Shaping an antibody against a Prevotella RNA polymerase alpha C-terminal domain-containing protein

The starting design is an antibody Fv that uses loops from both chains to sit against its target, an RNA polymerase alpha subunit C-terminal domain-containing protein from Prevotella. All structures and binding outcomes here are computed predictions, not laboratory measurements.

Target sequence: MVQGEIELSEEMKQILSTSIYDVGFSRRTINALGNADLRYIKEVVNLTDGQLLRVPNFGRTCLEEVKNYAKEKGLIVGGKY

Starting design: VH: QVQLQESGPGLVKPSETLSLTCTVSGFSVSKYNLHWVRQAPGKGLEWLGVINRFGREFYNTPFTSRLTISVDTSKNQFSLKLSSVTAADTAVYYCARQHNFALDHWGQGTLVTVSS VL: EIVLTQSPDFQSVTPKEKVTITCRASQSVSSNLHWYQQKPDQSPKLLIKHASKLESGIPSRFSGSGSGTDFTLTINSLEAEDAATYYCQQSYSLPPTFGQGTKLEIK

Co-folded model of the target and the binder:
């Protein structure tokens, strides 16, 4: 058994591979994540709240956008995807 | 001057673990996403995985069970371990830095041969 | 995962000619497509990022165009030093993938 990875449906794999540019985040959120070289939903939701809040120009409003998207798609910020 | 340099054994026996280190200068490993890419002799480029600037690893599907990428910030290095190697793992291995989603700097590459 | 198919696989060309290499993605990658040059026995070098943005230090005879699924790398006046294999690479979705390569040789 491989530890540390959640077995994922094909639909979830597609969601996790989606570009942050294609999911309706505000310009501020996109710019902050992009400037930190974070491209994919997988990369973003695998970071904790604390890690994301350390991204420059990424504040609590940006975090709420990400958390709302994650909830909509059945993902958890700080997950291990 | 941004530079990356791969190092490690050039010959590895089947079933053993391939272990490589990328030593970087001109930037901190903690500030960039860092990739491993390989190229079998006469073949194209194959992406292996990345460790992002937050310490999270993402691996290409065929390698998820065998590949580990790690970073040592005190030595300004990041590393690759690929377990249970076969002849199919013979390739030139490159480390590369991501900037603005492109791989803007690459190491020179190191050939690893898997042979009895 | 997104498959990138380059065309042609191989092309033998005369210096000063215009060379066109294409890359077709199995699904849209928007503009998140990059081109690399790999000369014999060397590591890849980034030429063009984000479909059309020339990397610093790359000669202006290189250009890129396209979006979505169809992309083109153009060398307007080929020089002998341009003999190399060229790869497209998408960074739109995980995993990033490379095209199979296009080898250019000088006649």

Numbering runs sequentially along each chain, not by an antibody scheme. Heavy-chain F54 rests on the target's hydrophobic L38, L47 and V55, heavy-chain F58 lies along target K42, E43 and N46, and heavy-chain F101 covers target G34 and D37 through R39. The light chain meets target S17, S19, D22, R39, Y40 and K42. Each variant is built on the best design so far, called the parent.

1. Do heavy-chain N33Y, F54L and F58T, with light-chain S93I, help or hurt? They hurt predicted binding badly, and the parent stays. The variant cannot be placed reliably, so its contacts are unknown. Shrinking two aromatic side chains that lay against the target is a plausible cause, but no swap is isolated.

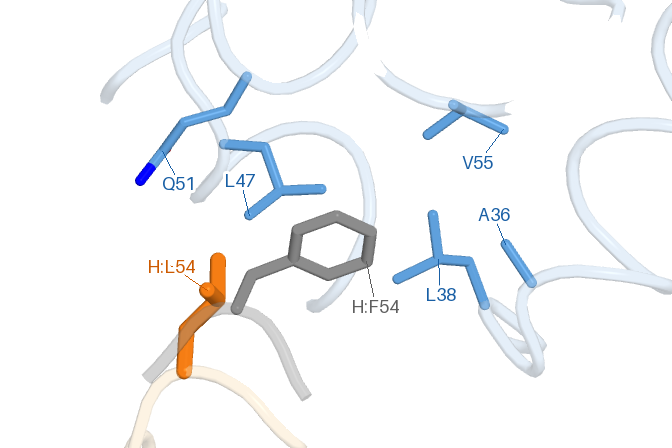
Heavy-chain F54L near target L38, L47 and V55, with the old side chain gray, the new one orange and target residues blue. Here and below, any dashes link polar atoms that lie close in one sampled model; the text counts only contacts that most of the models share.

2. Following light-chain S91D, Y92H and L94F, how does the variant compare with the parent? Predicted binding is comparable, so the parent stays. Light-chain D91 adds a salt bridge to target R39, while light-chain H92 keeps the hydrogen bond to target D22 but no longer lies against it. Light-chain F94 adds a backbone-to-backbone hydrogen bond with target S17. Gains and losses may cancel.

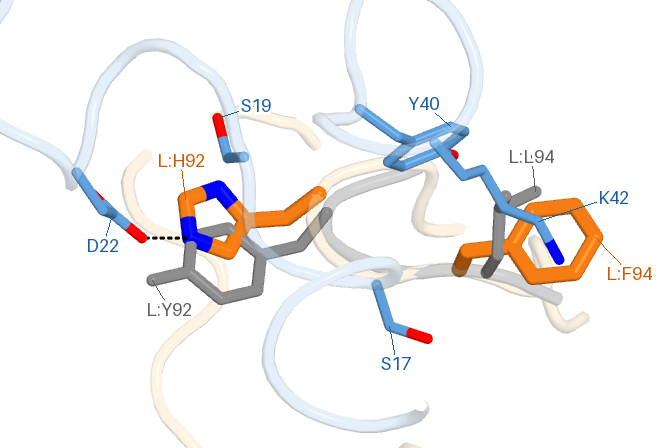
Light-chain L94F and Y92H beside target S17, S19, D22, Y40 and K42.

3. Would heavy-chain R56K with light-chain Y92H and L94F make a weaker binder? A stronger one is predicted, in fact, and it becomes the parent. Where arginine leaned on target N46, lysine hydrogen-bonds to its backbone and touches target L47. The light-chain swaps behave as before, while backbone hydrogen bonds to target D37 and Y40 disappear elsewhere. The lysine may explain the gain, though this variant also differs from the previous one by lacking light-chain S91D.

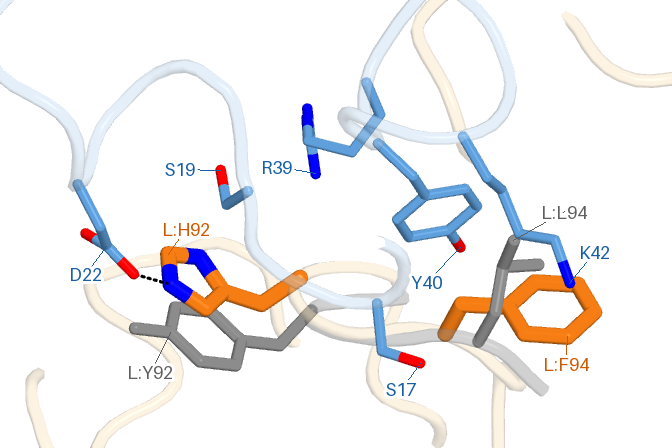
Light-chain L94F and Y92H with target S17, D22, R39, Y40 and K42.

4. Do heavy-chain N33T and L34W, with light-chain N32S and S91D, help or hurt? They help predicted binding, and all four are carried forward. Heavy-chain T33 hydrogen-bonds to target D37 and nestles against it, where asparagine bonded only to its backbone. Light-chain D91 pairs its negative charge with target R39, and light-chain S32 keeps a hydrogen bond to that arginine. Heavy-chain W34 makes no lasting target contact. A better match to these charged target residues probably contributes.

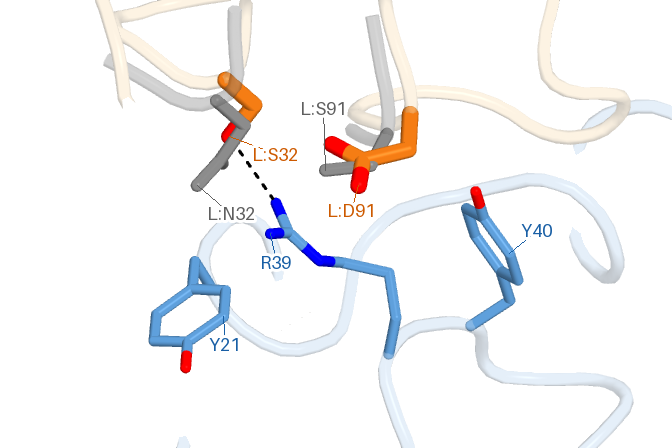
Light-chain S91D and N32S near target Y21, R39 and Y40.

5. After heavy-chain F54M and light-chain F94W and P96F, how does binding compare? It is predicted to be far worse, and the parent stays. Methionine still reaches target L47 and V55 but gives up A36 and L38, suggesting that the ring covers this patch better. Light-chain W94 loses some hydrogen bonding to target S17, while light-chain F96 presses on target Y40, which proline only grazed.

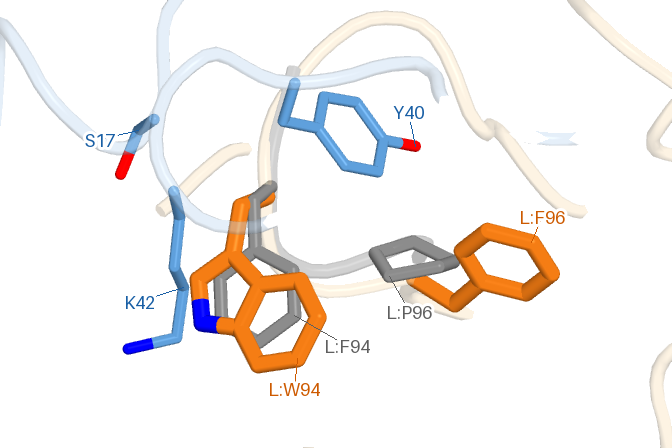
Light-chain F94W and P96F beside target S17, Y40 and K42.

6. Might heavy-chain F101K with light-chain D91W and S93T weaken the binder? Yes, predicted binding is weaker, so the swaps are dropped. Lysine trades the phenylalanine's broad contact for a hydrogen bond to target Y21 and brings positive charge near target R39. Light-chain W91 cannot keep the salt bridge to that arginine, so both swaps probably worsen the charge match. Light-chain position 93 remains peripheral.

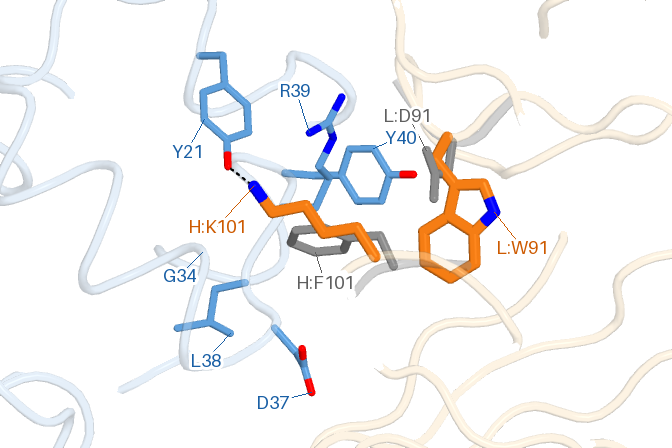
Heavy-chain F101K and light-chain D91W among target Y21, D37, R39 and Y40.

7. Do heavy-chain Y32F and R53M, with light-chain F94E, help or hurt? They hurt predicted binding and are not kept. In the parent, heavy-chain R53 forms a salt bridge with target D37, which methionine can only lean against. Light-chain E94 gains a salt bridge to target K42 but loses the hydrogen bonds to target S17. Either loss could matter, whereas heavy-chain Y32 had little contact to lose.

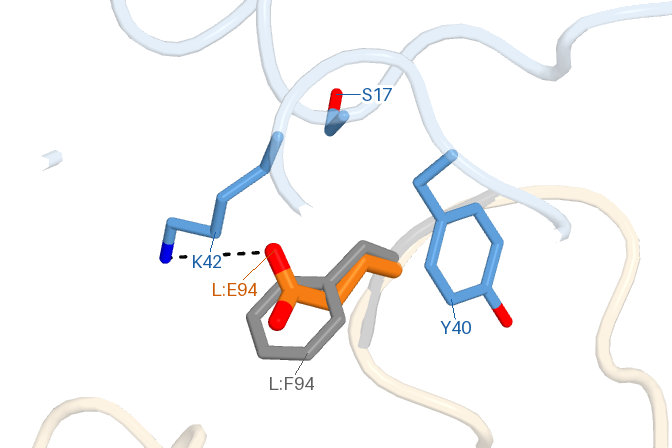
Light-chain F94E beside target S17, Y40 and K42.

8. With heavy-chain R53I and light-chain S32E, D91S and F94L, how does the variant compare? It is predicted to bind worse than the parent, which stays. Heavy-chain I53 and light-chain S91 give up the salt bridges to target D37 and R39, respectively, while light-chain L94 preserves the phenylalanine's contacts. Light-chain E32 makes its own bridge to target R39, apparently without making up the difference.

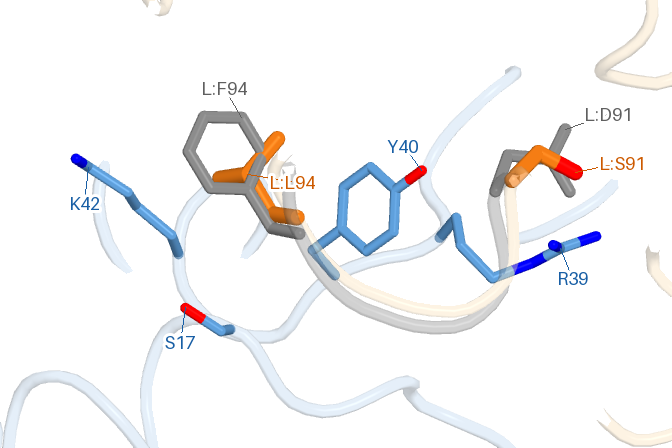
Light-chain F94L and D91S near target S17, R39, Y40 and K42.

9. Would heavy-chain F58R with light-chain D91S and F94L give a weaker binder? Yes, a far weaker one is predicted, and it is set aside. Arginine forms a salt bridge with target E43 in place of the ring's contact across target K42, E43 and N46. The antibody shifts, making some new contacts but losing its salt bridges to target D37 and R39. The ring may help hold the parent's orientation.

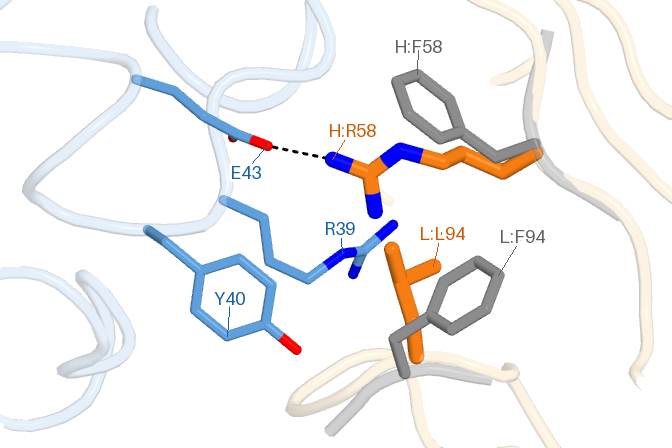
Light-chain F94L and heavy-chain F58R near target R39, Y40 and E43, with the old binder laid onto the new pose.

10. Does heavy-chain Q98K, with light-chain D91S and F94L, help or hurt? The combination sharply hurts predicted binding, and the parent stays. Heavy-chain Q98 only brushed target D37, and light-chain D91S removes the acidic partner of target R39. With no dependable placement for this variant, contacts cannot explain the size of the drop.

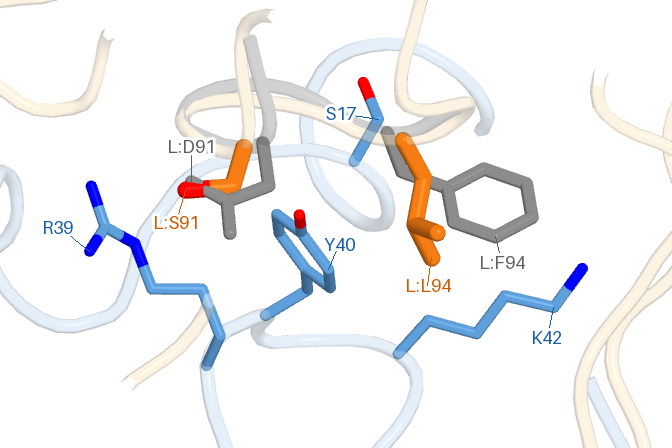
Light-chain F94L and D91S with target S17, R39, Y40 and K42.

11. Following heavy-chain F101S and light-chain H92F, S93H and F94Q, how does binding compare? It is modelled as far worse, so nothing is kept. Serine scarcely reaches target R39, probably being too small to cover the phenylalanine's patch. Light-chain F92 lies against target S19 and D22 but lacks histidine's hydrogen bond. Light-chain Q94 loses contact with target K42, and light-chain H93 stays at the margin.

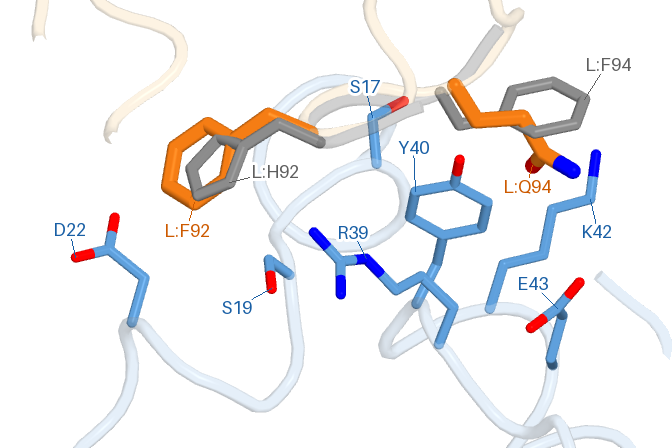
Light-chain F94Q and H92F beside target S17, S19, D22, Y40 and K42.

12. Might light-chain S32N, D91S, H92Y and F94L weaken the binder? Yes, predicted binding is much weaker, and the parent stays. These swaps restore the starting light chain. Tyrosine regains snug contact with target S19 and D22, but the salt bridge to target R39 and the backbone-to-backbone bond with target S17 vanish. Heavy-chain T33 also loses its hydrogen bond to target D37, suggesting that the two chains' contacts support each other.

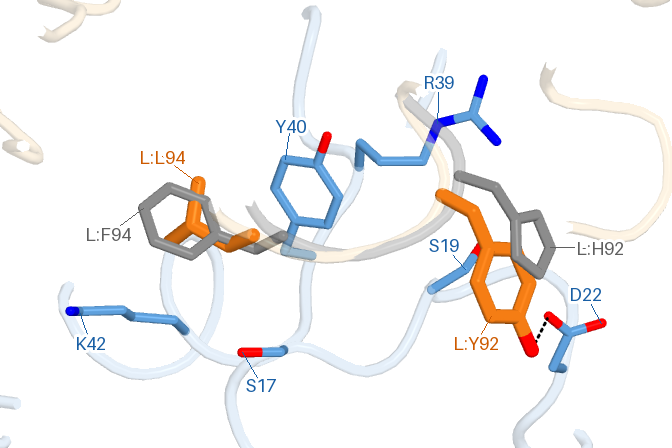
Light-chain F94L and H92Y near target S17, S19, D22, Y40 and K42.

13. Does heavy-chain R53Q, with light-chain H92Y and P96M, help or hurt? The set hurts predicted binding and is dropped. Glutamine hydrogen-bonds to the backbone of target A36 but gives up the salt bridge to target D37, a likely cost. Light-chain Y92 still hydrogen-bonds to target D22, and light-chain M96 loses proline's faint contact with target Y40.

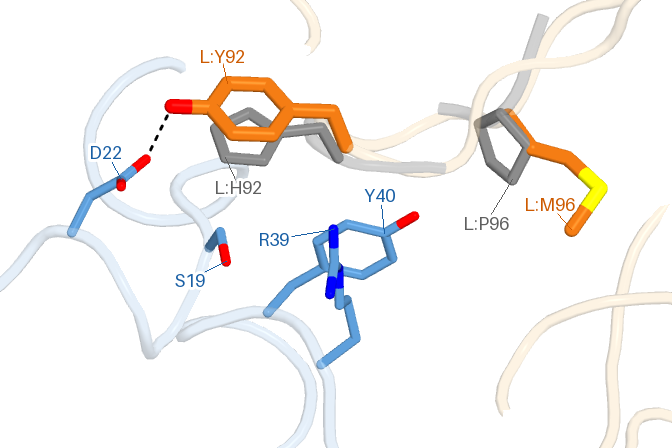
Light-chain H92Y and P96M beside target S19, D22, R39 and Y40.

14. After heavy-chain R53T and F101E and light-chain D91L, how does the variant compare? It is expected to bind far worse than the parent, which stays. Glutamate bridges to target R39 and hydrogen-bonds to target Y21, but loses the ring's contacts with target G34, D37 and L38. The other swaps remove the parent's salt bridges to target D37 and R39. The new charge pair seems unable to repay these losses.

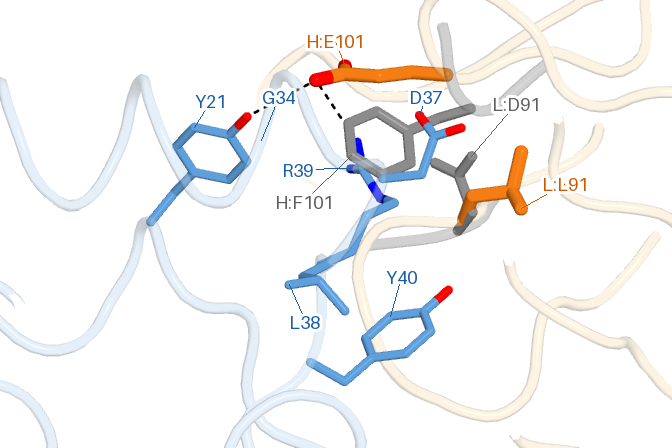
Heavy-chain F101E and light-chain D91L among target Y21, G34, D37, L38 and R39.

15. Would light-chain D91S, F94L and P96W make a weaker binder? Yes, the prediction is far weaker, and the parent stays. No trustworthy arrangement emerges, so any explanation is tentative. Target R39 loses its acidic partner, and replacing a rigid proline with bulky tryptophan may distort the antibody loop beside target Y40.

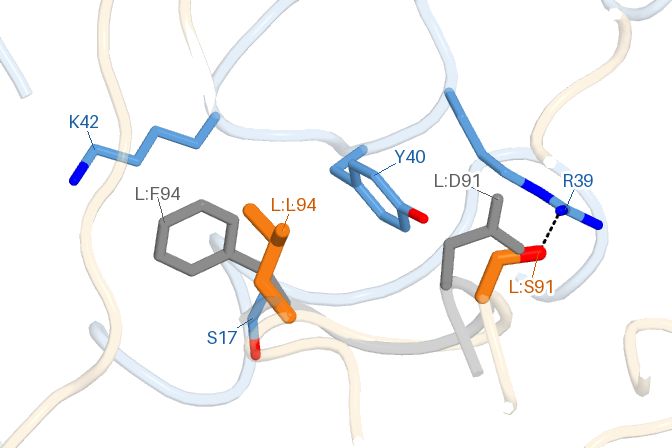
Light-chain F94L and D91S beside target S17, R39, Y40 and K42.

The best design overall is variant 4, carrying heavy-chain N33T, L34W and R56K and light-chain N32S, S91D, Y92H and L94F. It is predicted to bind far better than the start, with moderate confidence in its modelled interface.

Final design: VH: QVQLQESGPGLVKPSETLSLTCTVSGFSVSKYTWHWVRQAPGKGLEWLGVINRFGKEFYNTPFTSRLTISVDTSKNQFSLKLSSVTAADTAVYYCARQHNFALDHWGQGTLVTVSS VL: EIVLTQSPDFQSVTPKEKVTITCRASQSVSSSLHWYQQKPDQSPKLLIKHASKLESGIPSRFSGSGSGTDFTLTINSLEAEDAATYYCQQDHSFPPTFGQGTKLEIK

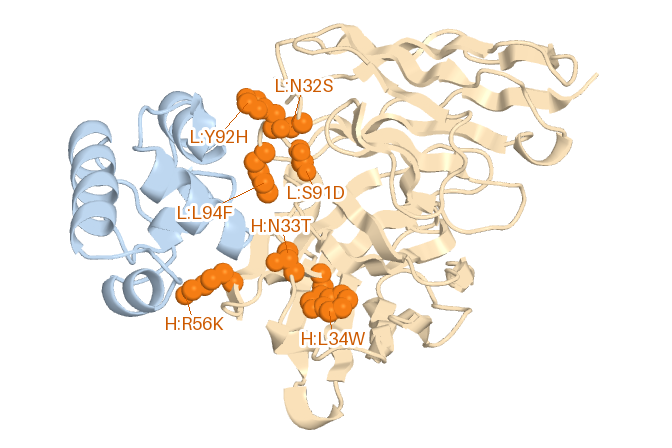
The final complex, with the target pale blue, the binder pale orange and side chains that differ from the start as orange spheres.

What does this target want from a binder? Because swaps came in groups, each position's preference is an inference. The predictions favor phenylalanines at heavy-chain 54, 58 and 101, covering the target's hydrophobic patch around L47, its surface around E43 and its loop around L38. They also favor complementary charges on that loop: heavy-chain R53 for target D37 and light-chain D91 for target R39, supported by small hydrogen-bonding side chains at heavy-chain 33 and light-chain 32. Around these, they favor heavy-chain K56 reaching the backbone of target N46, a hydrogen-bond donor at light-chain 92 for target D22, and light-chain F94 against target S17, Y40 and K42.

The predictions argue against trading broad aromatic contact for a salt bridge, placing positive charge beside target R39, neutralizing heavy-chain R53 or light-chain D91, and replacing light-chain P96 with a bulkier residue.